# Interface mutations in a minibinder against UDP-perosamine 4-acetyltransferase

The target was UDP-perosamine 4-acetyltransferase from Alphaproteobacteria.

Target sequence: MVRLVLVGAGGHARVVLELLRAAGWFEVVGVIDARPDAAPIGGLPILGGEEVLPRLRAEGIAQALIAIGDNVARDRLGTRLAALGFSFPVAVHPAALVAPSARLGAGVVVMARAVVGTDATVEDLAIINTGAILEHDGRVGRAAHLAPGSILAGGVRIGARTLVGVGAALCPGVAIGADAVVGAGAAVVADVPQGARVGGVPARRIS

Starting binder sequence: MVDIEEVRKKLAKRGFELKSHARYTTKFLDVENPWQLNIAREDGTPLGLLLDEDGKVVFKSPKLSEEEVEKIFE

All structures were predicted, and every binding outcome was computed from their interfaces rather than measured.

## Binder strands 1 to 3 and the loop after strand 1

The first mutant, F28N/L49E, was predicted to diminish binding greatly relative to the starting design. Binder loop residue F28 had rested against target Q63 and P89, while L49 in strand 3 had only grazed target W25. The mutant could not be placed reliably, so its contacts were unknown. Exchanging two hydrophobic side chains for polar ones may have cost interface packing or disturbed the binder's fold, but the two effects could not be separated.

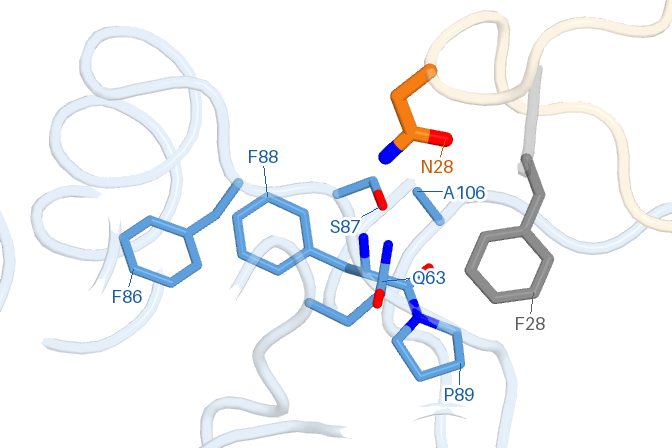
F28N laid onto the starting pose near target Q63, F88 and P89, with the old side chain in gray, the new one in orange and target residues in blue. In every panel, a dashed line is a polar contact in that particular model; the description keeps to bonds found in a majority of the models.

Q36S/P46W was also predicted to diminish binding sharply. In binder strand 2, Q36 had lain against target W25 and hydrogen-bonded to the backbone of target V90. Serine kept the first contact but lost the bond, probably for lack of reach. In strand 3, P46 had met target G24, whereas tryptophan met target A22, A23 and P94, and binder N38 gained contact with target A23. Either the missing bond or the bulky ring could have outweighed these additions.

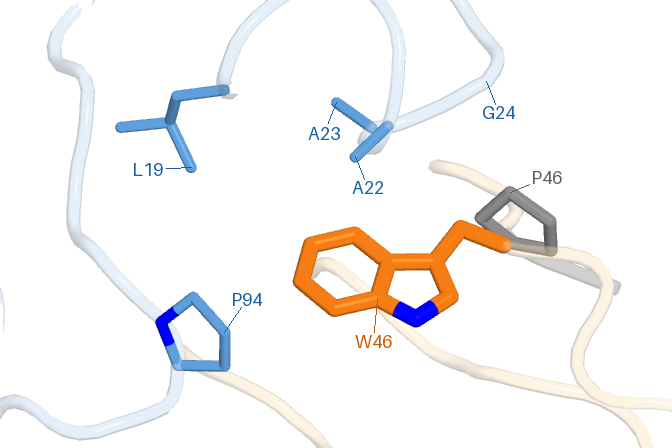
P46W with target A22, A23, G24 and P94.

For L29Q/Q36M, predicted binding was again greatly diminished. Binder loop residue L29 had brushed target V2 and Q63, and glutamine brushed only Q63. Methionine at position 36 lay against target W25 and V92 but could not donate the hydrogen bond to target V90. In binder strand 1, S20 gained a bond to the backbone of target H93, H21 reached target P100, and A22 moved from target V90 to L104. Both Q36 replacements thus lost the same bond, although neither was tested alone.

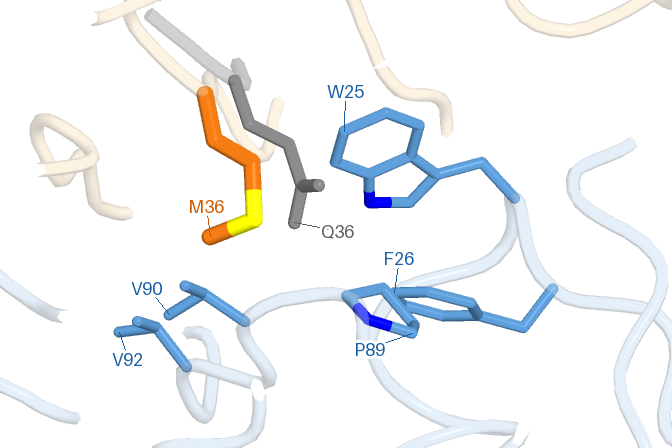
Q36M with target W25, V90 and V92.

The strand 1 pair H21S/Y24F was predicted to diminish binding by a wide margin. Binder H21 had leaned on target V98, whereas serine only skimmed V98 and P100. Phenylalanine preserved the contacts of binder Y24 with target P89 and V90 and added A106, but without the hydroxyl it lost the bond to the V90 backbone. Packing elsewhere was both gained and lost, including a loss between binder L50 and target W25. An unsatisfied V90 backbone was a plausible cost, as was the smaller residue at binder position 21.

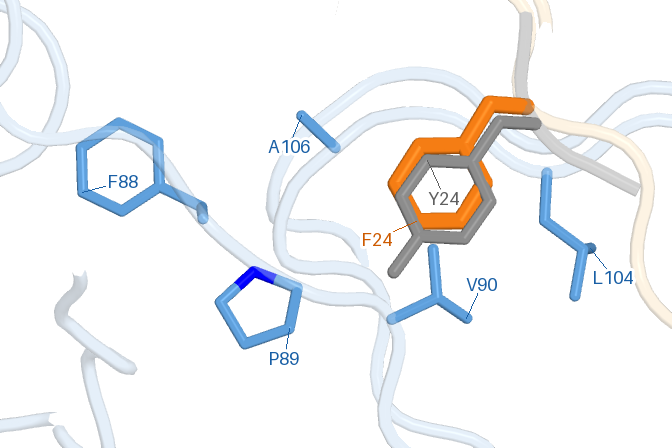
Y24F with target P89, V90 and A106.

K19W/A22M, also in strand 1, was predicted to diminish binding severely. Binder K19 had contacted target P94, and binder A22 had sat against target V90. No dependable bound arrangement emerged for the mutant. Both mutations added bulk, which may have kept the strand from lying close to the target.

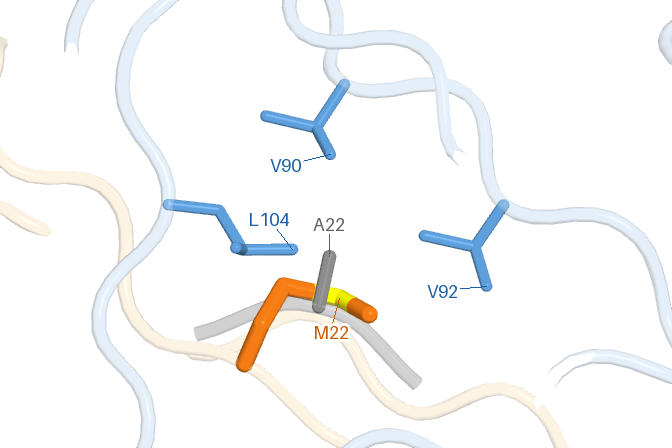
Binder mutation A22M with target V90, V92 and L104.

On its own, the loop mutation L29F was predicted to diminish binding greatly. The faint contacts of leucine with target V2 and Q63 gave way to firmer contact between the ring and V2, a change that did not explain the result. Position 29 was evidently sensitive, so the outcome of L29Q/Q36M could not be assigned to Q36M alone.

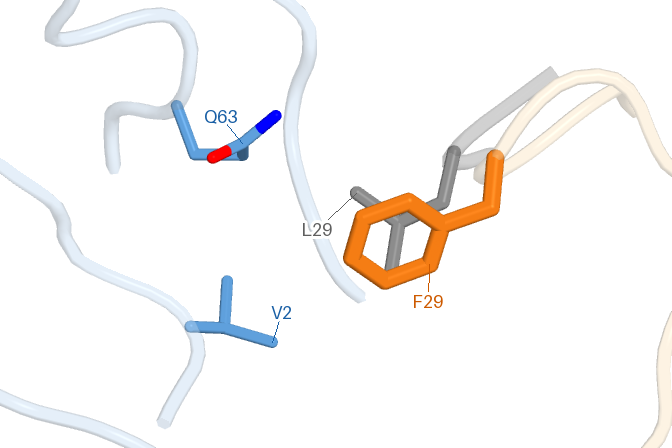
L29F with target V2 and Q63.

R23Y/T25I left predicted binding essentially unchanged. Binder R23, in strand 1, had placed its positive charge near target R103, and tyrosine removed that charge while keeping the contact. In the adjoining loop, isoleucine retained the contacts of T25 with target R103 and L104 and added G105, T121 and E123. Both binder positions kept their main-chain hydrogen bonds to target L104. The wider contact brought no net benefit, and the starting design remained the running best.

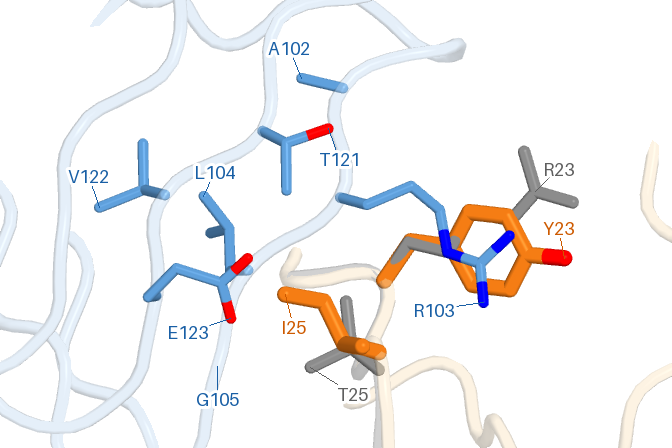
R23Y and T25I with target R103, L104, G105, T121 and E123.

## Around target M1, W25 and R103

F59D, in binder strand 4, was predicted to boost binding. Phenylalanine had made no consistent contact with the target. Aspartate hydrogen-bonded to the backbone of target M1 and to target W25, against which it also rested. A carboxylate can accept bonds from both backbone and indole NH groups, which probably suited this site. Binder F28 gained contacts with target V2 and W25, and binder S20 bonded to the backbone of target H93, while binder N38 gave up its bond to W25. The F59D mutant became the running best.

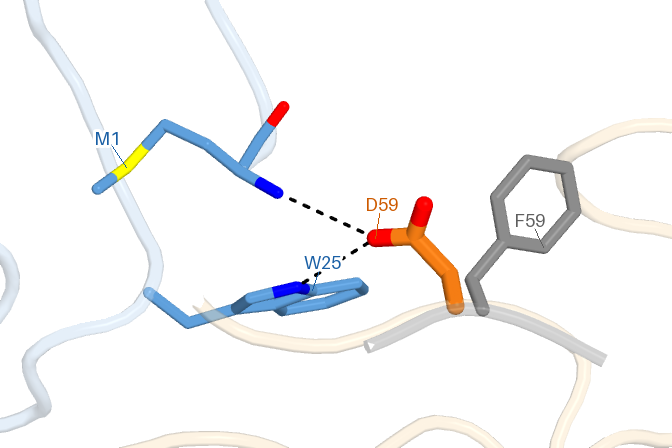
F59D with target M1 and W25.

Adding R23L in strand 1 had no appreciable effect on predicted binding. Like arginine, leucine lay alongside target R103 and kept the main-chain bond to target L104. Removing the positive charge was therefore not sufficient for a gain, and the mutation was not retained.

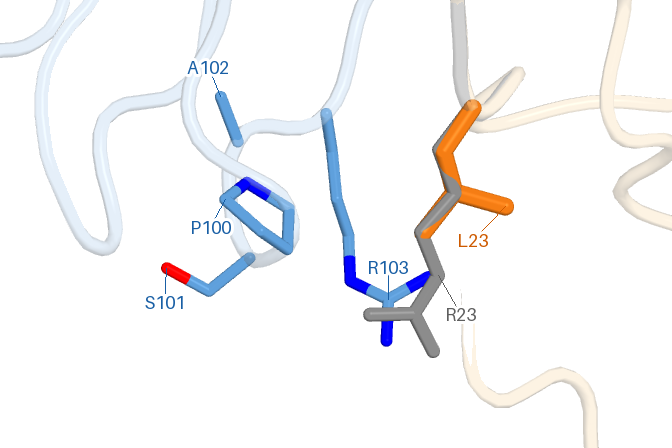
R23L with target A102 and R103.

L29K/L50I was predicted to diminish binding substantially. In the running best, binder L29 in the loop and L50 in strand 3 both touched target W25. Isoleucine maintained its contact, but lysine left W25 and only grazed target M1. Binder F28 also lost W25, and binder D59 lost its hydrogen bonds to target M1 and W25. A charge in the loop or altered branching in the strand may have unsettled the whole group around the tryptophan.

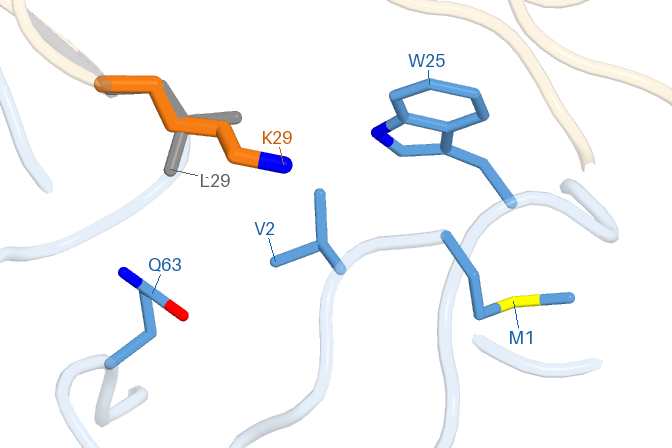
L29K with target M1, V2, W25 and Q63.

## The binder's loops and strand 3

With F28L/L47I, modelled binding was diminished. The ring of binder F28 had spanned target V2, W25, Q63, S87, F88 and P89, of which leucine reached only W25 and P89. Binder L29 also lost W25, although binder T25 gained a bond to the backbone of target L104. Position 47, in strand 3, stayed in marginal contact with target A23 and G24, so loss of the broad aromatic surface seemed the likelier cause.

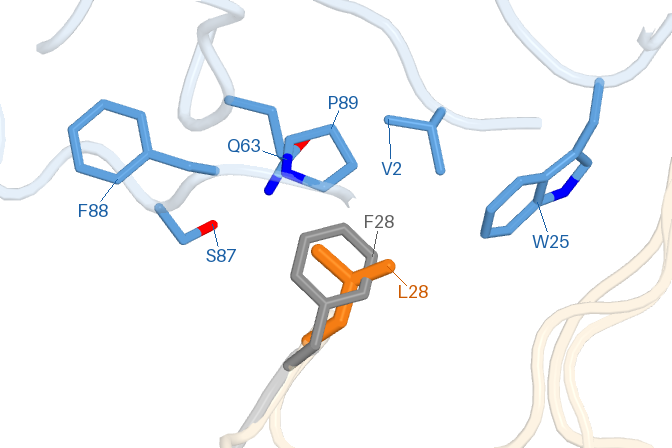
F28L with target V2, W25, Q63, S87, F88 and P89.

The loop mutation S61G was predicted to leave binding about the same. Serine had hydrogen-bonded to the backbone of target G24, whereas glycine only skirted target M1, G24 and W25. Binder G48 formed a new main-chain bond with G24, which may have compensated, and packing shifted at binder H21, A22 and L29. The running best kept its serine.

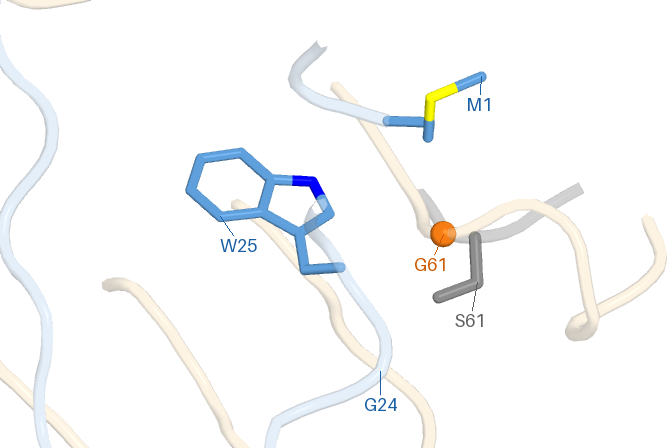
S61G with target M1, G24 and W25.

L47Y was likewise neutral for predicted binding. Despite its size, tyrosine made only the same glancing contact with target A23 and G24 as leucine, suggesting that this strand 3 side chain contributed little to the interface. It was not carried forward.

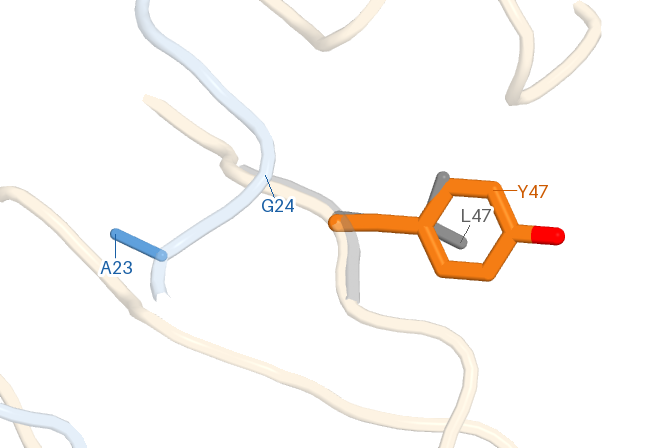
L47Y with target A23 and G24.

The mutant F28M/L47Q was predicted to diminish binding greatly. Of the target surface covered by binder F28, methionine retained only P89, while glutamine at position 47 brushed target W25 instead of A23 and G24. Among other shifts, binder L29 lost W25, binder N38 regained its bond to W25, and binder S20 lost its links to target H93 and P94. As with leucine, a non-aromatic side chain appeared unable to replace the ring, although L47Q may have added to the loss.

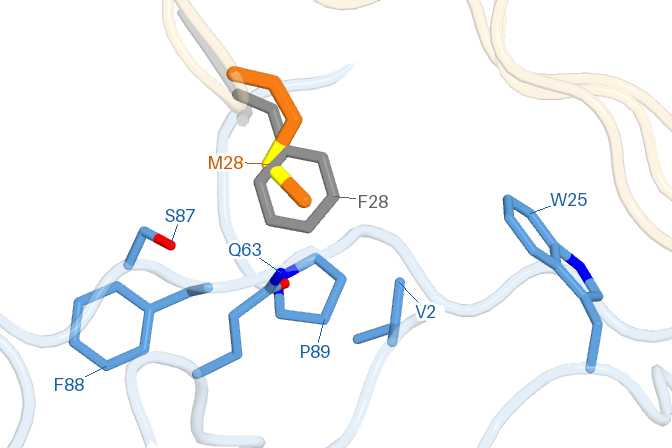
F28M with target V2, W25, Q63, S87, F88 and P89.

## The target loops around L104 and V92

R23Q/T25S was predicted to boost binding. Where arginine had simply lain against target R103, glutamine also hydrogen-bonded to it, as a neutral amide can accept a bond from a guanidinium group. Serine gave up threonine's packing against target L104, stayed against R103, and added bonds to the backbone of target L104 and G105. Both positions kept their main-chain bonds to L104. Elsewhere, binder H21 gained target P100, binder A22 moved from target V90 to L104, and binder L29 lost target W25.

Because more hydrophobic replacements at positions 23 and 25 had been neutral, the new polar bonds were a likely source of the gain, though neither mutation was isolated. Both joined F59D in the running best.

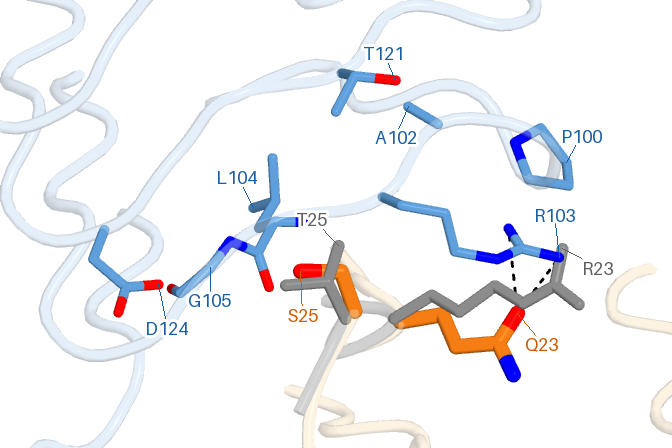
R23Q and T25S with target R103, L104 and G105.

N38T, in binder strand 2, was predicted to diminish binding. Asparagine had touched target A23 and hydrogen-bonded to the backbone of target V92, and threonine kept only the A23 contact. Binder K19 and S20 also lost target P94, and S20 lost its bond to target H93. The shorter, branched side chain probably could not reach V92, which may have loosened the neighbouring strand as well. N38 was retained.

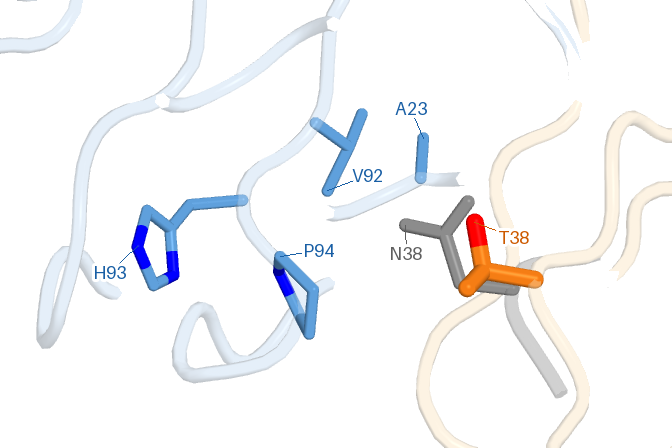
N38T with target A23, V92, H93 and P94.

## The interface as a whole

The best design overall carried R23Q/T25S/F59D, a combination predicted to boost binding greatly over the start.

Final binder sequence: MVDIEEVRKKLAKRGFELKSHAQYSTKFLDVENPWQLNIAREDGTPLGLLLDEDGKVVDKSPKLSEEEVEKIFE

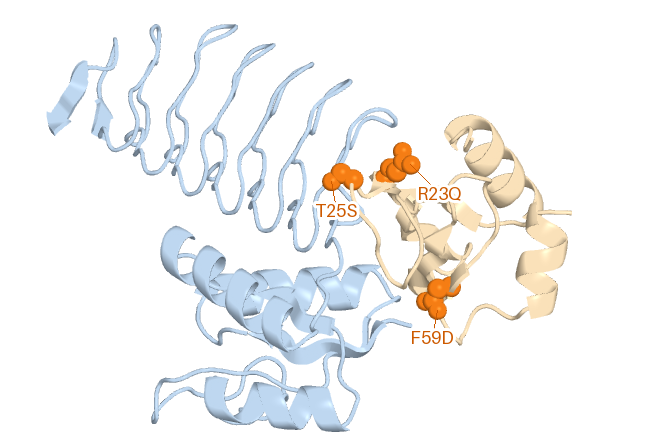
The final complex, with the target in pale blue, the binder in pale orange and the side chains of R23Q, T25S and F59D as orange spheres.

The predictions favored polar side chains that could hydrogen-bond to the target's loops, especially their backbone. These were aspartate at binder position 59, facing target M1 and W25, and glutamine at 23 together with serine at 25, facing target R103 to G105. They also favored keeping binder N38 for the backbone of target V92, and binder Y24 and Q36 for that of target V90. For packing, they favored an aromatic ring at binder position 28, spanning target W25 and P89, with leucine beside it at 29. The evidence for Y24, F28 and Q36 came only from double mutants, and the preference for L29 was not fully explained by its contacts.

The predictions disfavored removing the side chains that bonded to target V90 and V92, replacing binder F28 or L29, and enlarging binder positions 19 and 22 together. More hydrophobic residues at binder positions 23 and 25, tyrosine at 47 and glycine at 61 were tolerated but offered no predicted advantage.